Scientist: The target is the bacteriocin immunity protein from Lacticaseibacillus: MMVSKDEVVQAMERLNTALAESHPNSDTARYVRQTLKNLTNSDGVAFTGTLQTFFNMAPSIKVSDNFAFSETEKALWDKVFSFKQLGSNLWGASL

The starting nanobody, numbered sequentially along its chain, is: QVQLVESGGALVQPGGSLRLSCAASGFPVRRLYVRWYRQAPGKEREWVAGILPNNGGPSYEDSVEGRFTISRDDARNTVYLQMNSLKPEDTAVYYCAALRLLGPYRYYQYWGQGTQVTVSS

The two are predicted to dock like this:
């Protein structure tokens, strides 16, 4: 399945917005915000590298924050993480 | 095995500057997610700034952005917090904390003992 840069950024934007409202002081919210900024300001290998780093680090940062996602937050998180399963397909989508 | 030692806290006048250091041992600091927290008397500990491992870059709490700068010196295995334009509300014990990420949902977390910053005339 092919995924565009815009689709990835849009999903991260929605997650960022939700976490900024509910958990603005969490490491998770800050990391999502920083990741969104880096994704928006990059392309190609830099973009995919930023995204892969997020998949590797974000779960550990989230559990270190010791809070539970709401239903909305979990859905947005799962949408972002759905792109992890498409690693080589991300490379095939003109990123 | 990973240890963090903060230093540089002092008494300074409003408008002054300080540089805090967080010296890491036992693990390369470039591979740690290092954060500064602070806790003022009677208040909850709050996140101040963080620097992601490798090339992830810095981030800041809104009230300190533009005044504080976090940086990392890989050769000295140390993270710095440069604090400029200090205000009385910046008075707190500052703690260095680090995450060592072992993979999805696995981590170690380390804390320093803290360093006191006091801003008063």
């Amino acid at each position: 399945m092919m995924v565009s840069k815009d689709e990835v950024v849009q999903a991260m934007e929605r997650l960022n917005t939700a976490l900024a409202e509910s958990h603005p002081n969490s490491d998770t919210a800050r990391y999502v915000r920083q990741t969104l900024k880096n994704l928006t300001n990059s392309d190609g290998v830099a973009f995919t590298g930023t995204l892969q780093t997020f998949f590797n680090m974000a779960p550990s940062i989230k559990v270190s924050d010791n809070f539970a996602f709401s239903e909305t937050e979990k859905a947005l998180w799962d949408k972002v993480f759905s792109f992890k399963q498409l690693g080589s397909n991300l490379w095939g989508a003109s990123l | 095995q990973v240890q963090l030692v903060e230093s540089g806290g002092a008494l300074v006048q409003p408008g002054g500057s300080l540089r805090l250091s967080c010296a890491a041992s036992g693990f390369p600091v470039r591979r740690l997610y290092v954060r500064w927290y602070r806790q003022a008397p009677g208040k909850e500990r709050e996140w101040v700034a963080g620097i992601l491992p490798n090339n992830g870059g810095p981030s800041y709490e809104d009230s300190v952005e533009g005044r504080f700068t976090i940086s990392r010196d890989d050769a000295r295995n140390t993270v710095y917090l440069q604090m400029n334009s200090l205000k009385p509300e910046d008075t707190a014990v500052y703690y260095c904390a680090a995450l060592r990420l072992l993979g999805p949902y696995r981590y170690y977390q380390y804390w320093g003992q803290g360093t006191q910053v006091t801003v008063s005339s």

Colleague: All structures and binding changes here are computational predictions, not measurements.

Scientist: What does Y107V, in the binder's CDR3, do in the first round?

Colleague: It ranks about the same, so the starting design remains the incumbent. Tyr107 rests against the target's Val63 and Ser64, while the smaller valine reaches only Ser64. Binder Glu61 and Arg106 also lose polar contacts, at no apparent net cost.

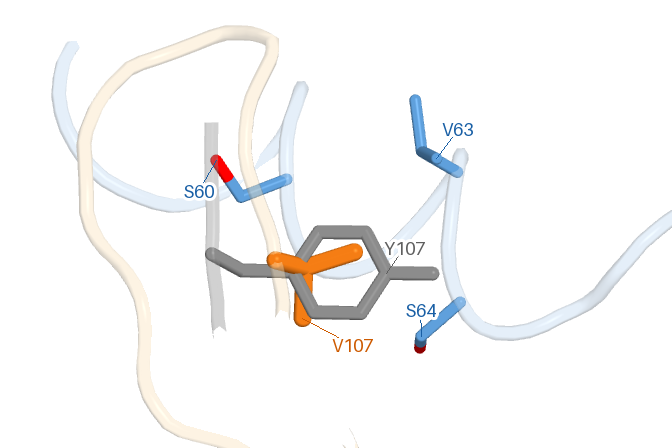
Y107V is shown with the old side chain gray, the new one orange, and target Ser60, Val63 and Ser64 blue. Only one of the repeated predictions is pictured each time, with dashes for its possible hydrogen bonds; a bond that most other predictions lack is treated as absent in the text.

Scientist: And R30S+P58T+R106G+Y107K, across all three CDRs?

Colleague: Predicted affinity is lower. Beforehand, binder Arg30 and Pro58 make little contact, whereas Arg106 and Tyr107 engage the target's Ser60, Val63 and Ser64. The CDR3 pair is therefore suspect, but the variant cannot be placed reliably, and no single substitution can be blamed.

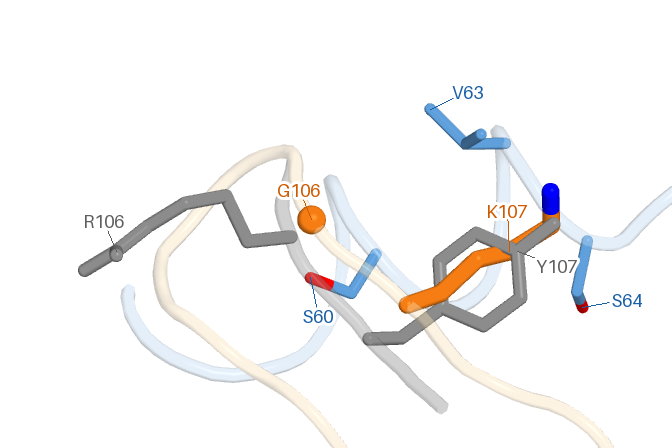
Y107K and R106G appear beside target Ser60, Val63 and Ser64.

Scientist: How about G103T in CDR3?

Colleague: The ranking is essentially unchanged, and glycine stays. Its backbone hydrogen bond to target Ser60 disappears in the variant, with threonine only grazing Asn56 and Ser60. New packing between binder Leu101 and target Ile61 may compensate.

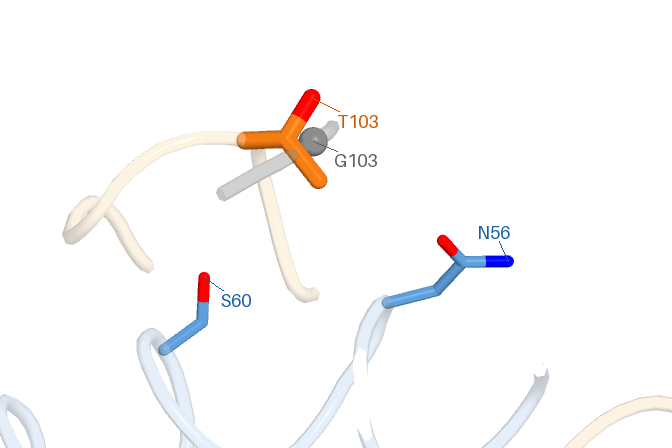
G103T is shown with target Asn56 and Ser60.

Scientist: What happens with Y107S?

Colleague: It ranks better and becomes the incumbent. Serine gives up the packing on target Val63 and Ser64, but sits against Ser60 and hydrogen-bonds to its backbone. Binder Tyr105 also gains a hydrogen bond to target Trp77. Serine's hydroxyl may explain the difference from valine, whose side chain cannot hydrogen-bond.

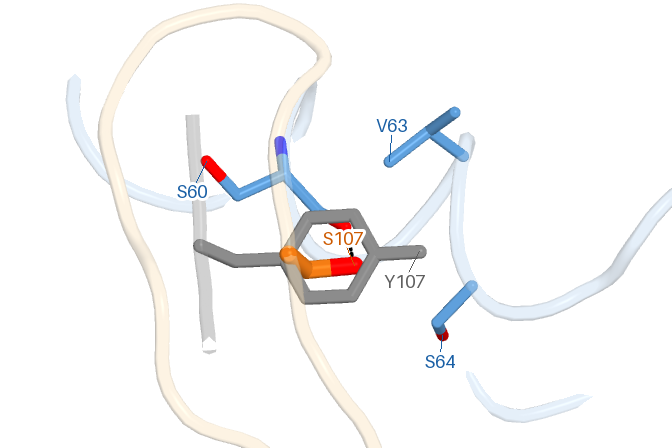
Y107S is drawn near target Ser60, Val63 and Ser64.

Scientist: And Y105G, in the same loop?

Colleague: Predicted affinity holds about level, so it is not kept. Removing the ring costs the packing against target Pro59 and the bond to Trp77, which suggests that these contacts add little overall.

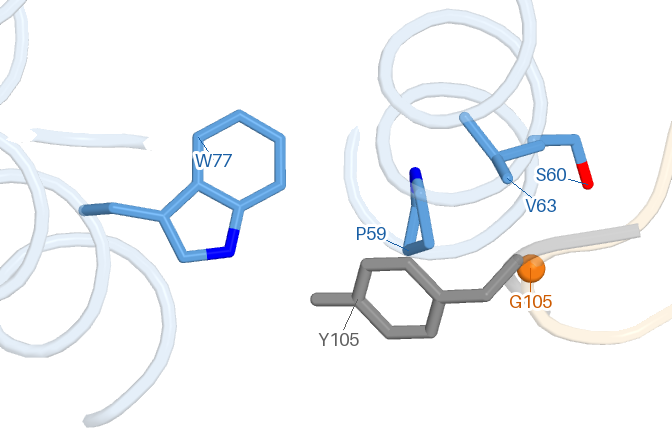
Y105G appears with target Pro59, Ser60, Val63 and Trp77.

Scientist: What about L52Y+P58L+L101I+Y105G?

Colleague: This set is expected to help, and all four carry forward. In CDR2, Tyr52 lies against target Tyr31 and Gln34, where leucine met Tyr31 and Met57. Binder Leu58 only brushes Gln34, as proline did, and binder Gly56 gains a backbone hydrogen bond to target Asn38. In CDR3, Ile101 keeps contact with target Ser60 but loses Met57, while Gly105 bonds to Ser60 through its backbone. This round alone cannot divide the credit.

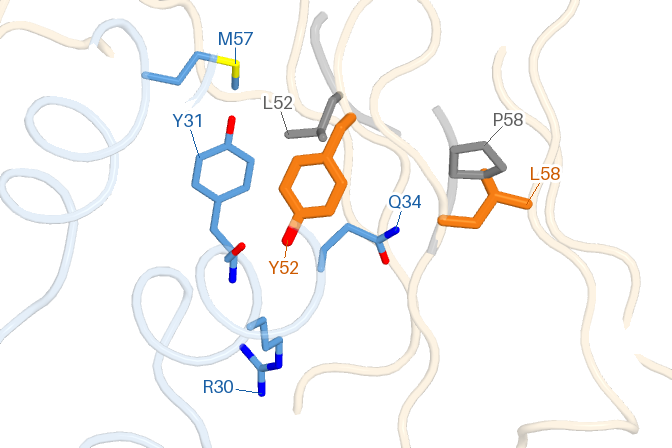
L52Y and P58L are shown with target Arg30, Tyr31, Gln34 and Met57.

Scientist: How does G105H fare?

Colleague: It ranks worse. Histidine adds packing on target Pro59 and Val63 and keeps its backbone bond to Ser60, but the binder's neighboring Arg106 loses its own. The loop's backbone fit may matter more here than extra packing.

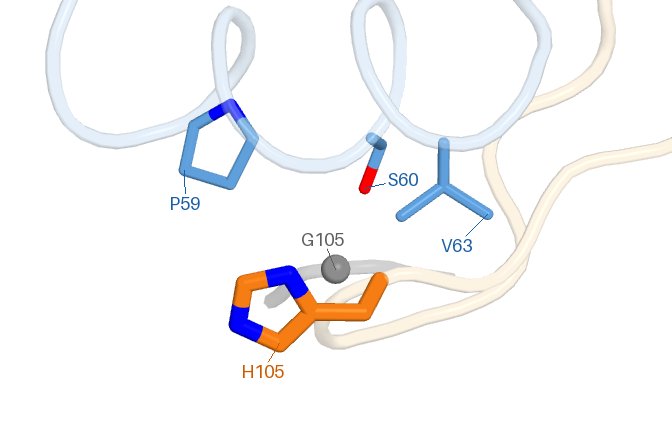
G105H is drawn beside target Pro59, Ser60 and Val63.

Scientist: And R35N+R106Q?

Colleague: Predicted affinity is far lower, and no dependable binding pose emerges. Arg35 in CDR1 forms a salt bridge with target Asp27, which short, neutral asparagine cannot reproduce. That is the likelier cause, since binder Arg106 bonds through its backbone, but the two effects are not separated.

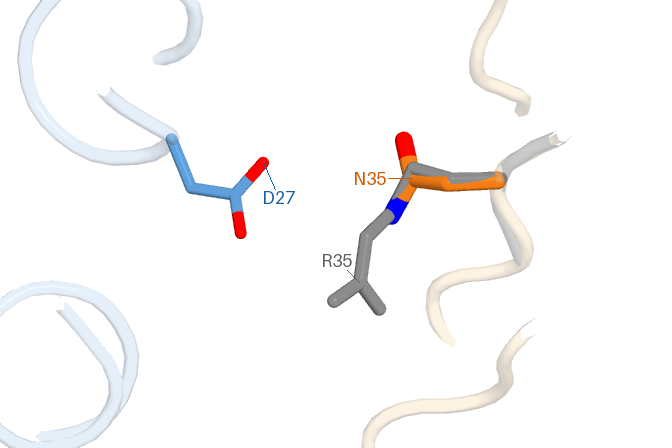
R35N is shown near target Asp27, with the variant laid onto the earlier design's pose.

Scientist: What comes of Y52L+L58P+R106I+S107Y?

Colleague: The combination is expected to hurt. Binder Leu52 keeps target Tyr31 but loses Gln34, and binder Gly56 switches its backbone bond from Asn38 to Gln34. In CDR3, Ile106 preserves the bond to target Ser60, and Tyr107 covers Ser60, Val63 and Ser64. The cost therefore seems to lie in CDR2.

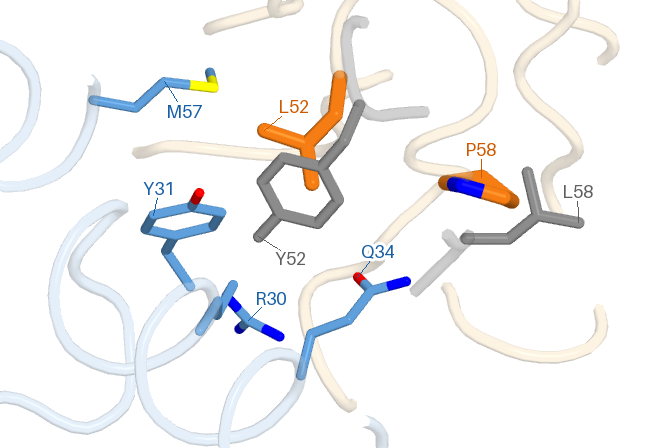
Y52L and L58P appear with target Arg30, Tyr31, Gln34 and Met57.

Scientist: And Y33N+Y52I+G56S+R106S?

Colleague: It ranks far worse, with no trustworthy pose. In the incumbent, Tyr33 in CDR1 packs against and hydrogen-bonds to target Asp27. Losing both that ring and binder Tyr52 plausibly weakens the predicted grip on this helix, and serine may not suit the backbone shape of binder Gly56. Their separate costs are unknown.

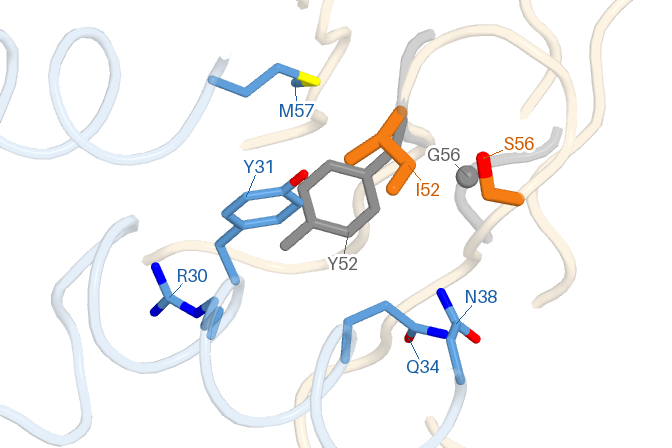
Y52I and G56S are overlaid on the earlier design's pose, near target Tyr31, Gln34 and Asn38.

Scientist: What happens with R35Y+R106W?

Colleague: The pair ranks far worse, and the variant cannot be placed with confidence. Tyrosine lacks the charge that binder Arg35 offers target Asp27, again implicating the salt bridge. Bulky tryptophan could also contribute, by disturbing the loop where binder Arg106 bonds to target Ser60.

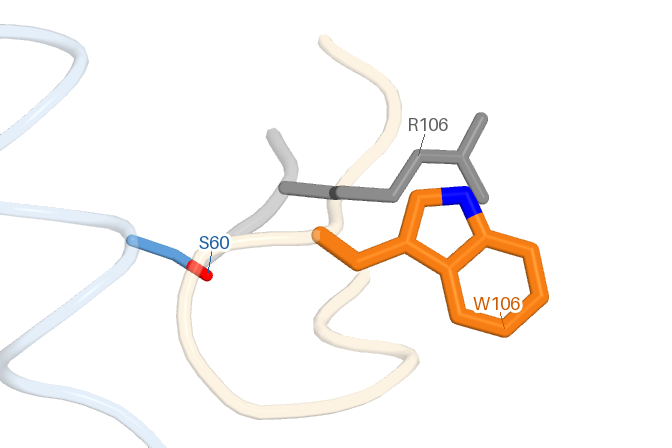
R106W is shown beside target Ser60.

Scientist: What does Y52L do alone?

Colleague: Predicted affinity is much lower, so the incumbent keeps Tyr52. Leucine contacts target Tyr31 and Met57 rather than Tyr31 and Gln34. Binder Gly56 loses its bond to Asn38, and binder Tyr33 shifts its packing from Asp27 to Ile61. The broad tyrosine ring may help seat both loops, and it probably contributes to the gain when L52Y first enters.

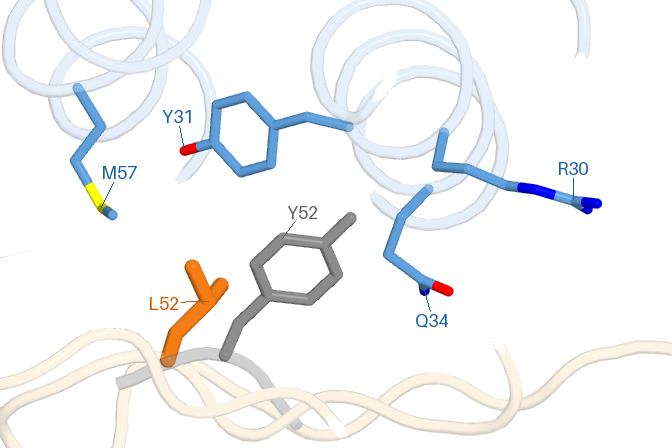
Y52L is drawn with target Arg30, Tyr31, Gln34 and Met57.

Scientist: How about S107Y?

Colleague: It ranks better and is the new incumbent. Tyrosine trades the hydrogen bond to target Ser60 for packing on Val63 and Ser64, while binder Ile101 and Pro104 gain contacts with target Ile61 and Pro59. This reverses the earlier preference for serine, presumably because the intervening substitutions alter how the loop sits.

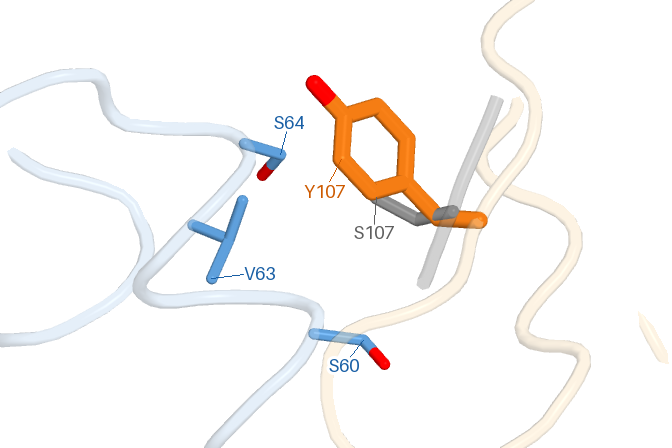
S107Y appears near target Ser60, Val63 and Ser64.

Scientist: And Y33L+L58D+P104L+Y107L?

Colleague: That is expected to hurt badly, and the pose is uncertain. Leucines replace three binder residues that contact target Asp27, Pro59, Val63 and Ser64. Losing the binder's Tyr33 hydroxyl or proline's rigidity could matter, as could the added charge, but none is isolated.

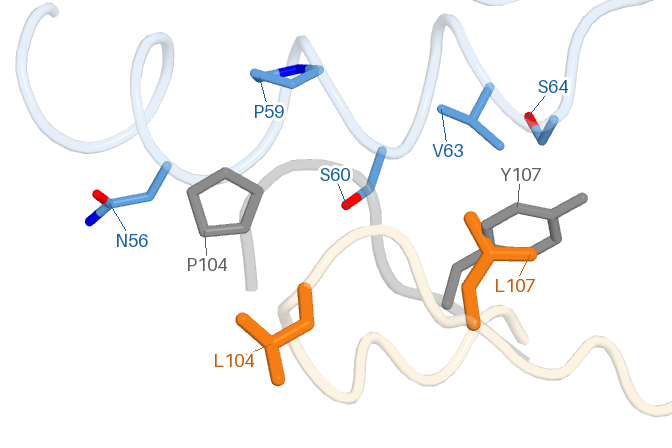
Y107L and P104L are shown with target Asn56, Pro59, Ser60, Val63 and Ser64.

Scientist: What about Y52N?

Colleague: It ranks far worse, without a reliable pose. Small, polar asparagine probably cannot span target Tyr31 and Gln34 as the ring does.

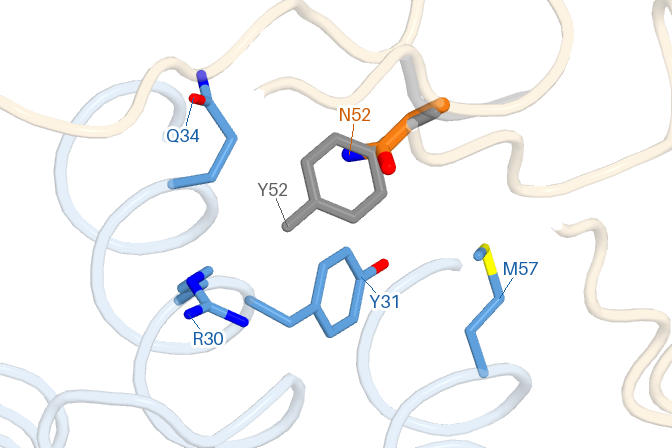
Y52N is laid onto the earlier design's pose beside target Arg30, Tyr31, Gln34 and Met57.

Scientist: And G103N+R106Y?

Colleague: Predicted affinity is higher, and both join the incumbent. Each position keeps its backbone bond to target Ser60, while binder Ile101 loses its packing on Ile61. These contacts do not explain the gain.

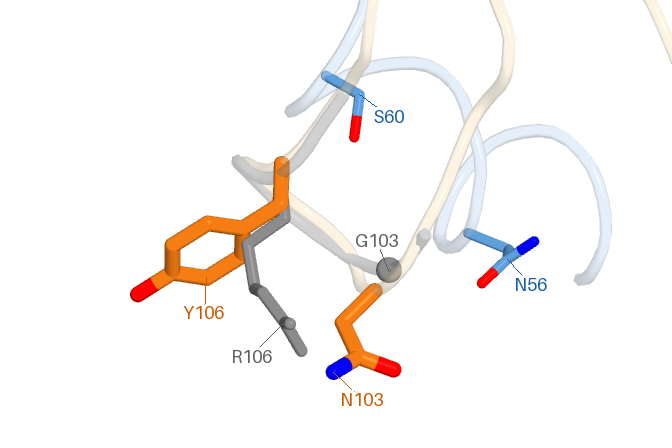
G103N and R106Y are drawn with target Asn56 and Ser60.

Scientist: How does G105K fare?

Colleague: Predicted affinity is far lower, so glycine stays. The variant has no dependable pose, but a long, charged side chain may disturb the loop where Gly105 bonds to target Ser60. Size alone is a doubtful explanation, since tyrosine and glycine rank alike in an earlier design.

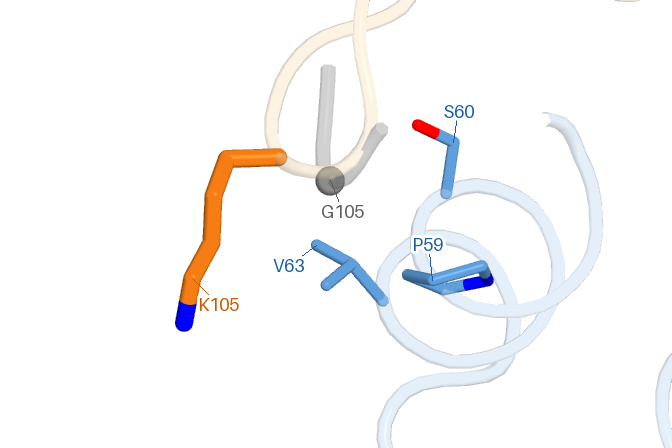
G105K appears beside target Pro59, Ser60 and Val63.

Scientist: Which design is best overall?

Colleague: The one carrying L52Y+P58L+L101I+G103N+Y105G+R106Y, which ranks far better than the start and has a confidently predicted interface: QVQLVESGGALVQPGGSLRLSCAASGFPVRRLYVRWYRQAPGKEREWVAGIYPNNGGLSYEDSVEGRFTISRDDARNTVYLQMNSLKPEDTAVYYCAALRILNPGYYYQYWGQGTQVTVSS

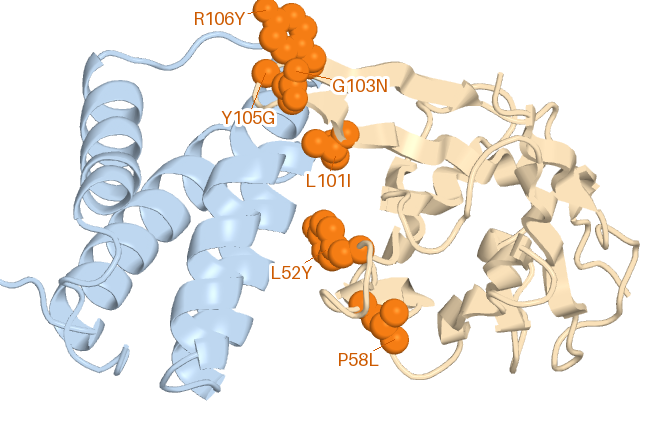
The final complex shows the target in pale blue and the binder in pale orange, with side chains that differ from the start as orange spheres.

Scientist: What does this target want from a binder?

Colleague: The predictions most clearly favor tyrosine at binder position 52, against target Tyr31 and Gln34. They also favor keeping positively charged Arg35 and hydrogen-bonding Tyr33 facing target Asp27, and Gly56 by target Asn38, though that evidence comes from combined substitutions.

In CDR3, the favored design bonds to target Ser60 through the backbones of Asn103, Gly105 and Tyr106. Around them, nonpolar Leu99, Ile101 and Pro104 and aromatic Tyr107 cover the target from Asn56 to Ser64. Whether serine or tyrosine suits position 107 depends on the rest of the binder.

The predictions argue against leucine or asparagine at 52, removing the charge at 35, and histidine or lysine in place of Gly105.